# Shaping a nanobody against a RelE/StbE toxin

A tyrosine on the target's first strand lies at the heart of this binding site, with helices alongside. The target is a RelE/StbE family mRNA interferase, a type II toxin-antitoxin system toxin from Bacteria candidate phyla. All structures and binding outcomes here are computed, not measured.

Target sequence: MTIFYAKRFLKQYQKAPKYIHESFDERLKLFLENRSHPSLHYHPLHGPFEGKVSINVTGDWRTIFLEEKNGDLRFFAIGTHSELYK

Starting nanobody: QVQLVESGGGVVQAGGSLRLSCAASGSNLYFYRTAWYRQAPGNVRRLVAAIQPLTRITNYEDSVRGRFTISRDNAENTVSLQMNSLKPEDTAIYYCNVRPQSFDVDDSDSSWGQGTQVTVSS

In silico complex, binder last:
Amino acid sequence: MTIFYAKRFLKQYQKAPKYIHESFDERLKLFLENRSHPSLHYHPLHGPFEGKVSINVTGDWRTIFLEEKNGDLRFFAIGTHSELYK
Amino acid sequence: QVQLVESGGGVVQAGGSLRLSCAASGSNLYFYRTAWYRQAPGNVRRLVAAIQPLTRITNYEDSVRGRFTISRDNAENTVSLQMNSLKPEDTAIYYCNVRPQSFDVDDSDSSWGQGTQVTVSS
């Protein structure tokens, strides 16, 4: 399993506070253990993110990614709800 | 380009331990996939362990799972491979590798170390 990041995600990640970096790591571990965990709020997206999914990071922060059939993950964005859906 | 310097290889008896280290300069390893590969004589280079960028998520080849541990030290800009319960079949040249994990159109700065020999005697 390999994780890939879009340039947009990396820019957003670098601007995010340290507690978001730590939360992202922990939420991703939880997702890999149990993708259906209720606290993740895993759901498919529509519109500009059609075909992608969202999980909660913490608070109002979300991350948007695609799961490939081989188990690889492709992360497109991370940010607050309002930042991601402007 | 990232420059990588491996150390820690050597000769050890079966059941012993070694710790490999890979020091990087030119880039922050936190943003790169960092991995150890090994190549035994007459074989292709194969993945041993990897640590994903931005996280502490790791992957291991099945034959080393539970015996080997990959770790990244962000302050020292190093990646290490702790090898316990070594077996003669672990004998190989071990290579440190880094590569960016961007899927956008981005030039790879993939880099390899020079390799360090690990020899496990029975």
């Amino acid at each position: 399993m390999t994780i890939f990041y879009a340039k947009r995600f990396l820019k957003q990640y670098q601007k995010a506070p340290k507690y978001i970096h730590e939360s992202f790591d922990e939420r991703l571990k939880l997702f890999l253990e149990n993708r259906s965990h209720p606290s993740l709020h895993y759901h498919p997206l529509h519109g500009p993110f059609e075909g992608k999914v969202s999980i909660n990071v913490t608070g109002d922060w979300r991350t948007i990614f695609l799961e490939e059939k081989n188990g690889d993950l492709r992360f497109f964005a991370i940010g607050t709800h309002s930042e991601l859906y402007k | 380009q990232v420059q990588l310097v491996e150390s820690g290889g050597g000769v050890v008896q079966a059941g012993g331990s070694l710790r490999l280290s890979c020091a990087a300069s030119g880039s922050n390893l936190y943003f790169y996939r960092t991995a150890w590969y090994r190549q035994a004589p007459g074989n292709v280079r194969r993945l041993v362990a990897a640590i994903q960028p931005l996280t502490r998520i790791t992957n291991y080849e099945d034959s080393v799972r539970g015996r080997f541990t990959i770790s990244r030290d962000n302050a020292e800009n190093t990646v290490s491979l702790q090898m316990n319960s070594l077996k003669p079949e672990d004998t190989a040249i071990y290579y440190c590798n880094v590569r960016p994990q961007s899927f956008d159109v981005d030039d790879s700065d993939s880099s390899w170390g020079q390799g360090t020999q690990v020899t496990v005697s029975s």

Numbering is sequential along each chain, without an antibody scheme. Each step mutates the parent, the best design so far, which stays in place unless a variant beats it. Mutated residues belong to the binder, and the partners they touch belong to the target.

## Tyr30Pro, Gln52Ser and Thr55Ala

Tyr30 in CDR1 hydrogen-bonds to target Tyr13. In CDR2, Gln52 bonds to the Ile3 backbone and Thr55 rests against Phe24. Is this variant predicted to bind more weakly than the parent, or more strongly?

Much more weakly, most likely. No reliable pose emerges, and the three mutations cannot be judged separately.

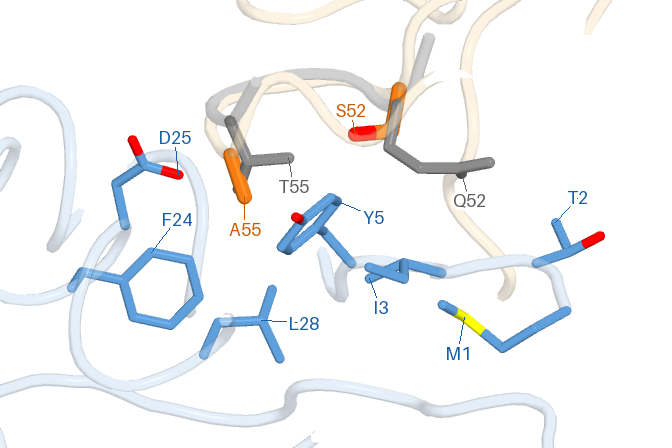
Thr55Ala and Gln52Ser near target Ile3 and Phe24, with old side chains gray, new ones orange and target residues blue. Dashes in these pictures mark polar contacts in a single prediction; some don't hold up in repeat predictions, and the text doesn't count them.

## Ile57Leu, Pro100Thr and Phe103Ile

Ile57 in CDR2 touches target Leu28 and Leu32. In CDR3, Pro100 has no lasting partner, while Phe103 contacts Phe4, Tyr5, Ala6, Arg74 and Phe76. How would predicted binding shift?

It would probably not shift. Leu57 adds Met1 and Lys29, Thr100 stays free, and Ile103 keeps all five partners, suggesting that similar hydrophobic residues can serve here. The parent stays.

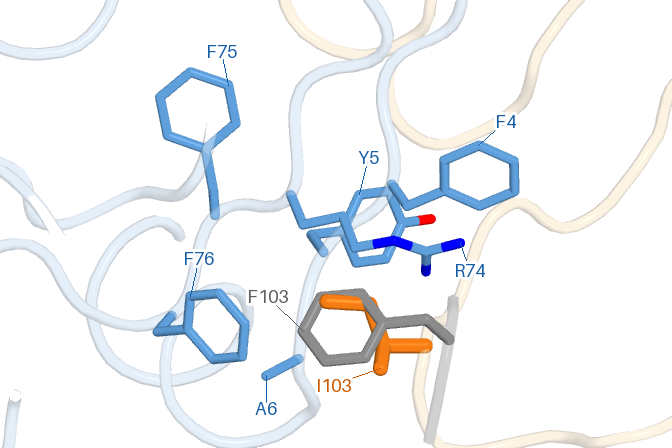
Phe103Ile beside target Phe4, Arg74 and Phe76.

## Thr55Gln

Thr55 lies against target Phe24. What does glutamine do to computed affinity?

Predicted affinity falls sharply. With no dependable pose, one can only infer that a longer polar chain fits poorly.

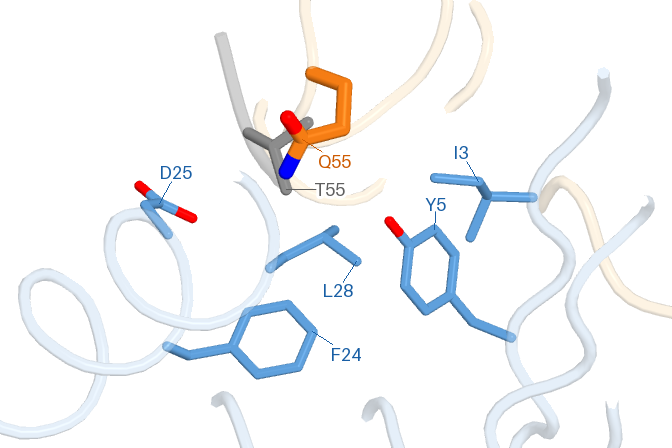
Thr55Gln near target Phe24, Asp25 and Leu28.

## Arg33Ile

Arg33 in CDR1 makes no steady contact with the target. Is isoleucine predicted to strengthen or weaken binding?

It is predicted to weaken it. The pose becomes uncertain, and contacts offer no explanation.

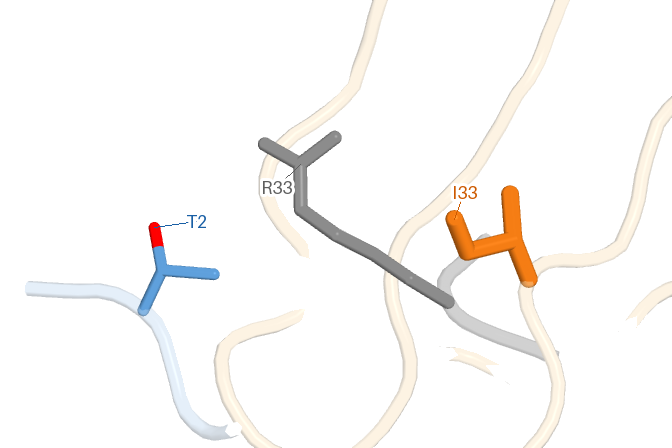
Arg33Ile near target Thr2.

## Arg56Thr

Arg56 in CDR2 forms a salt bridge and a backbone hydrogen bond with target Asp25, close to the positively charged Lys29. Is the threonine variant expected to bind more weakly or more strongly?

Far more strongly, most likely. Thr56 keeps the backbone bond, packs against Asp25 and hydrogen-bonds to both Asp25 and Lys29. A hydroxyl can donate and accept hydrogen bonds, and this, with relief from charge repulsion, probably outweighs the lost salt bridge. This variant becomes the parent.

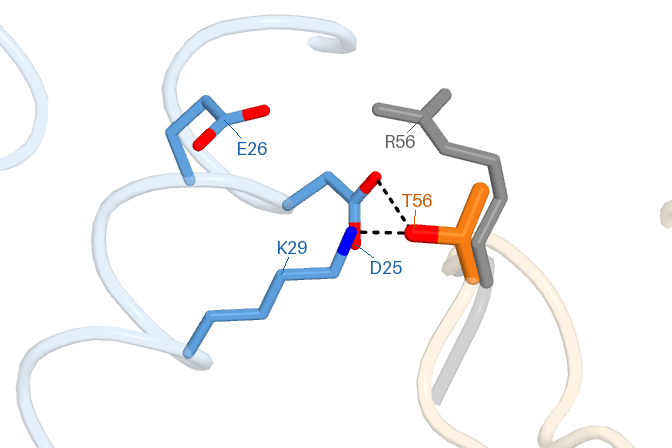
Arg56Thr beside target Asp25 and Lys29.

## Thr55Ile

Thr55 still sits against target Phe24. How would modelled binding shift with isoleucine?

It would likely weaken greatly. Ile55 touches Asp25 and Leu28 as well as Phe24, but the extra contact may reflect crowding in a tight space.

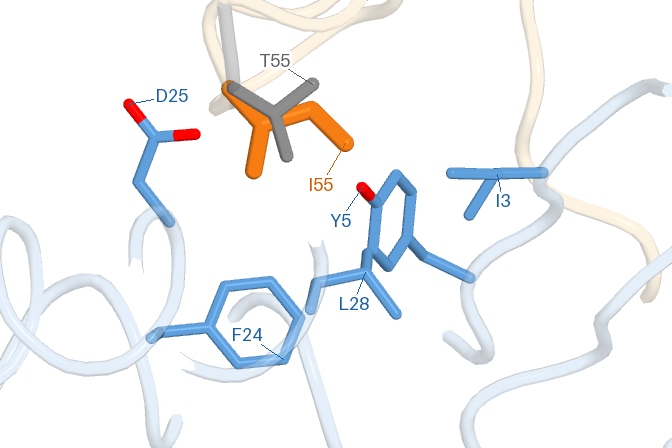
Thr55Ile beside target Phe24, Asp25 and Leu28.

## Asn59Glu

Asn59 in CDR2 only grazes target Met1. What is the predicted effect of glutamate on affinity?

Computed affinity decreases. Glu59 also just grazes Met1, so the contacts leave the loss unexplained.

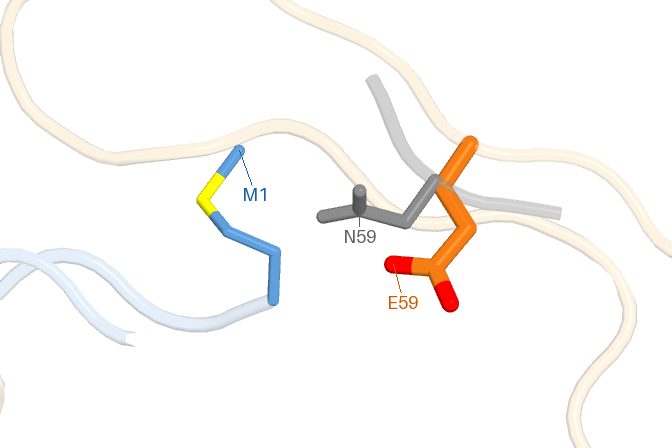
Asn59Glu near target Met1.

## Leu54His, Thr55Gly and Ser102Leu

Leu54 in CDR2 nestles against target Tyr5 and Tyr13, and Thr55 against Phe24. Ser102 in CDR3 brushes Phe4, Tyr5 and Leu10. Is this combination expected to strengthen or weaken binding?

It is predicted to weaken it severely. His54 trades Tyr13 for Phe24 and Asp25, Gly55 loses contact, and Leu102 meets Tyr5 and Leu10. Binder Gln52 also releases Ile3, so CDR2 seems to be unseated.

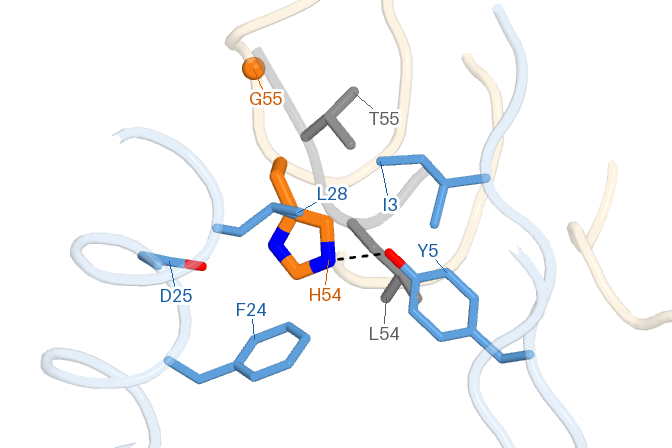
Leu54His and Thr55Gly near target Tyr5, Phe24 and Asp25, with the old binder laid onto the new pose.

## Phe31Tyr, Arg33Leu and Pro100Ser

Phe31 in CDR1 touches target Gln14, while Arg33 and Pro100 lack steady partners. Is this variant predicted to bind more weakly or more strongly?

More strongly, most likely. Tyr31 spreads across Leu10, Tyr13 and Gln14 and makes a backbone hydrogen bond with Tyr5. Leu33 skims Thr2, and Ser100 stays free. Broader helix coverage may help, though the credit cannot be divided here. All three mutations enter the parent.

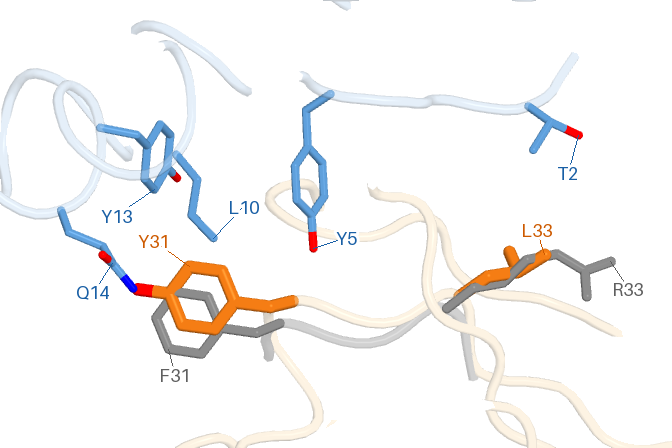
Phe31Tyr and Arg33Leu near target Thr2, Leu10, Tyr13 and Gln14.

## Gln101Leu

Gln101 in CDR3 lies against target Phe4, hydrogen-bonds to the Ile3 backbone and pairs backbones with Tyr5. How would computed binding shift with leucine?

It would likely weaken. Leu101 keeps Phe4 and Tyr5 and adds Thr2, but loses the Ile3 bond. A polar side chain probably suits this strand edge better.

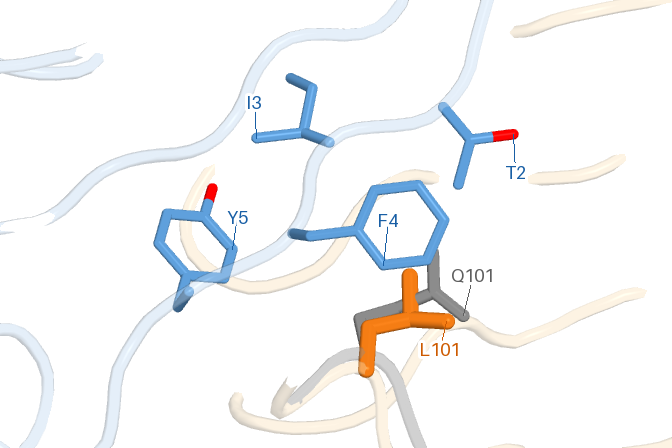
Gln101Leu beside target Thr2, Ile3, Phe4 and Tyr5.

## Phe103Val

Phe103 spans the target's strands from Phe4 to Arg74 and Phe76. What does valine do to modelled affinity?

Predicted affinity drops. Val103 loses Phe76 while keeping its other partners. The isoleucine tried earlier still reached Phe76, so valine is probably too short.

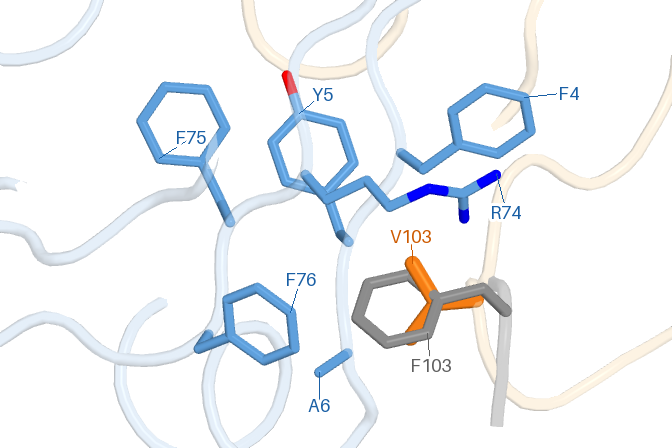
Phe103Val beside target Phe4, Arg74 and Phe76.

## Thr55Lys

The parent's Thr55 leans on target Phe24. Is lysine predicted to strengthen or weaken binding?

It is predicted to weaken it greatly, and no trustworthy pose appears. As with glutamine and isoleucine, the larger side chain may not fit.

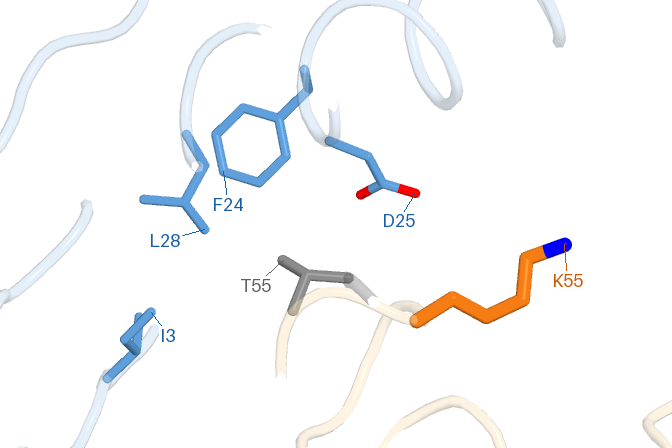
Thr55Lys near target Phe24, Asp25 and Leu28.

## Tyr31Leu, Leu54Ile and Ser102Tyr

Tyr31 covers target Leu10, Tyr13 and Gln14. Leu54 contacts Tyr5, Phe9 and Tyr13, and Ser102 now bonds to the Tyr5 backbone. Is this variant expected to bind more weakly or more strongly?

Far more weakly, most likely. Leu31 scarcely reaches Gln14, Ile54 exchanges Phe9 for Leu10 and Phe24, and Tyr102 leaves Tyr5 for Leu10. Any of these changes could contribute.

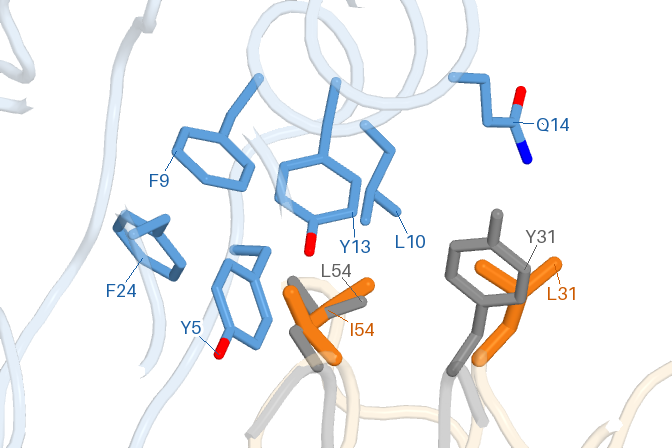
Leu54Ile and Tyr31Leu near target Phe9, Leu10, Tyr13 and Gln14.

## Leu54Val

Leu54 sits among the rings of target Tyr5, Phe9 and Tyr13. How would predicted binding shift with valine?

It would likely weaken a great deal. Val54 gains Phe24 but loses Phe9 and the backbone hydrogen bond with Tyr13. Like isoleucine, valine branches next to the backbone, so leucine's particular shape probably matters.

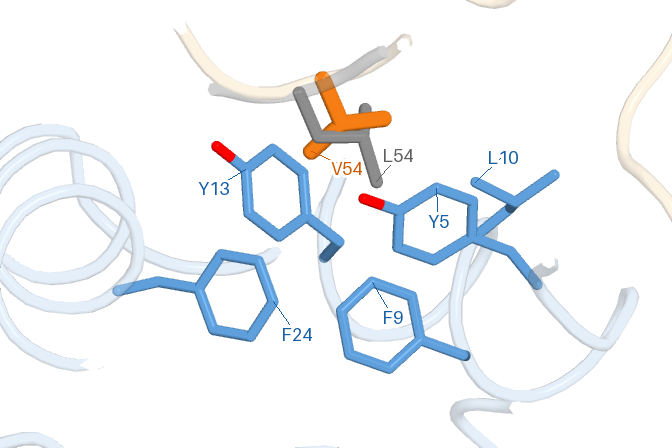
Leu54Val among target Tyr5, Phe9, Tyr13 and Phe24.

## Thr56Trp, Asp104Tyr and Val105Glu

Thr56 bridges target Asp25 and Lys29. In CDR3, Asp104 touches Ala6 and bonds to the Lys7 backbone, while Val105 rests on Lys7. What happens to predicted affinity?

Modelled affinity falls steeply. Trp56 stays against Asp25 but lacks threonine's side-chain bonds, Tyr104 merely brushes Phe76, and Glu105 still touches Lys7. Lost hydrogen bonds at both sites are a plausible cause.

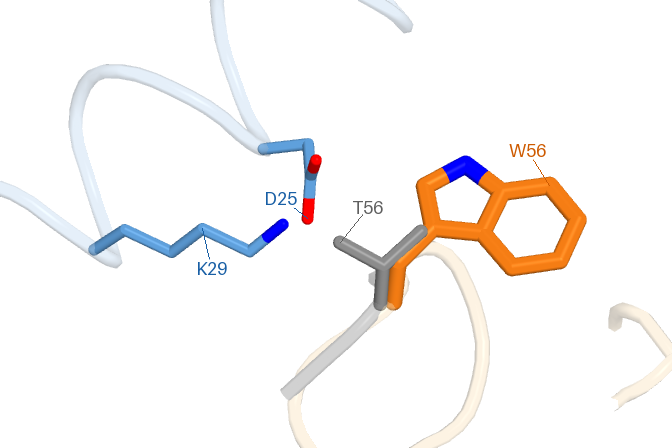
Thr56Trp beside target Asp25 and Lys29.

## Leu33Arg and Phe103Val

Leu33 skims target Thr2, and Phe103 reaches across to Phe76. Is this pair expected to strengthen or weaken binding?

It is predicted to weaken it greatly. Arg33 finds no steady partner, and Val103 again misses Phe76. The loss exceeds that from Phe103Val alone, suggesting that Leu33 helps, although its faint contact does not show why.

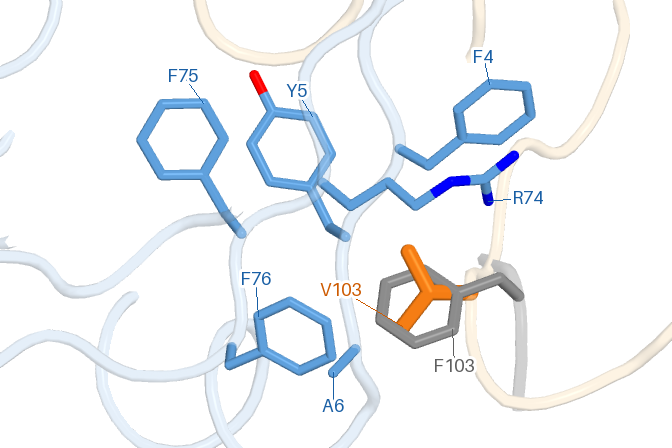
Phe103Val near target Phe4, Tyr5 and Phe76.

## Gln101Trp

Gln101 engages target Ile3, Phe4 and Tyr5. Is the tryptophan variant predicted to bind more weakly or more strongly?

More weakly, most likely. Trp101 retains only the backbone pairing with Tyr5. As with leucine, the Ile3 bond disappears, pointing again to a role for glutamine's amide.

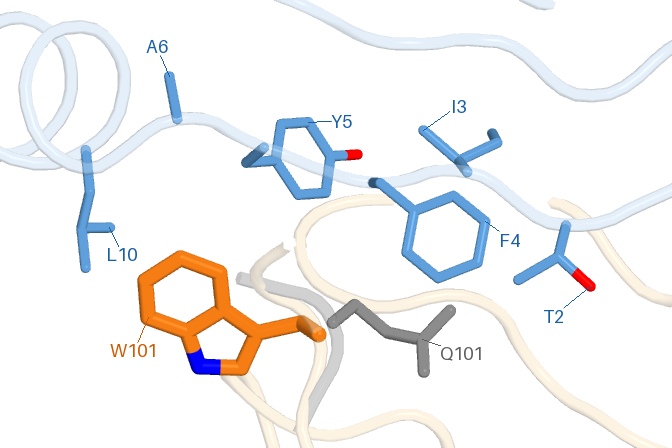
Gln101Trp beside target Ile3, Phe4 and Tyr5.

## Leu29Ile and Ser102Thr

Leu29 in CDR1 has no lasting target contact. Ser102 touches target Tyr5 and bonds to its backbone. How would modelled binding shift?

It would probably strengthen. Ile29 remains free, while Thr102 gives up Tyr5 and settles against Lys7 and Leu10. Its added methyl may suit their hydrocarbon surfaces, though neither mutation is tested alone. Both are kept.

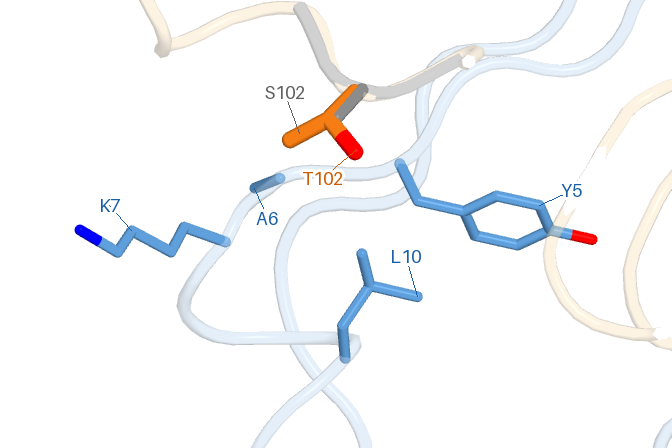
Ser102Thr beside target Tyr5, Lys7 and Leu10.

## The resulting design

The best design carries Leu29Ile, Phe31Tyr, Arg33Leu, Arg56Thr, Pro100Ser and Ser102Thr. It is predicted to bind far better than the starting nanobody, with a confidently modelled interface.

Final nanobody: QVQLVESGGGVVQAGGSLRLSCAASGSNIYYYLTAWYRQAPGNVRRLVAAIQPLTTITNYEDSVRGRFTISRDNAENTVSLQMNSLKPEDTAIYYCNVRSQTFDVDDSDSSWGQGTQVTVSS

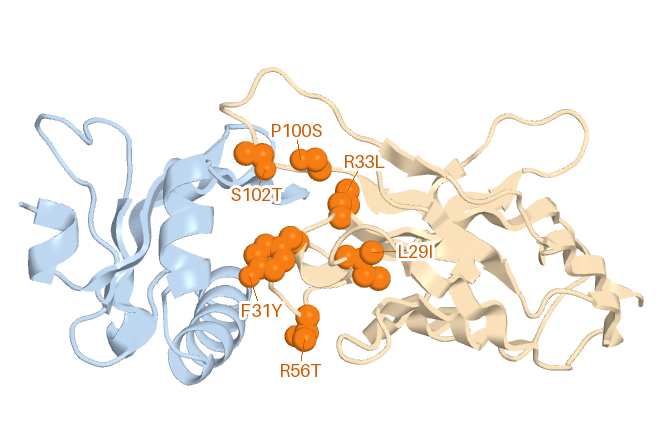
The whole final complex, with the target pale blue, the binder pale orange and side chains that differ from the start as orange spheres.

## What this target wants

In CDR2, the predictions favor leucine at binder position 54 among target Tyr5, Phe9 and Tyr13, and threonine at 55 against Phe24. Position 56 does best with a small, neutral hydroxyl between Asp25 and Lys29, while hydrophobic Ile57 covers Leu28 and Leu32.

Along the target's first strand, they favor glutamine at binder position 101 and a hydrophobic residue at 103 long enough to reach Phe76. Both pair backbones with Tyr5. Binder Gln52 and Asp104 supply further hydrogen bonds, though neither is tested alone. Tyr31, Leu33 and Thr102 are favored with less certainty, since each arrives alongside other mutations.

The predictions argue against larger side chains at binder position 55, arginine at 56 beside target Lys29, and leucine or tryptophan at 101. They also disfavor valine at 54 or 103, isoleucine at 33 and glutamate at 59.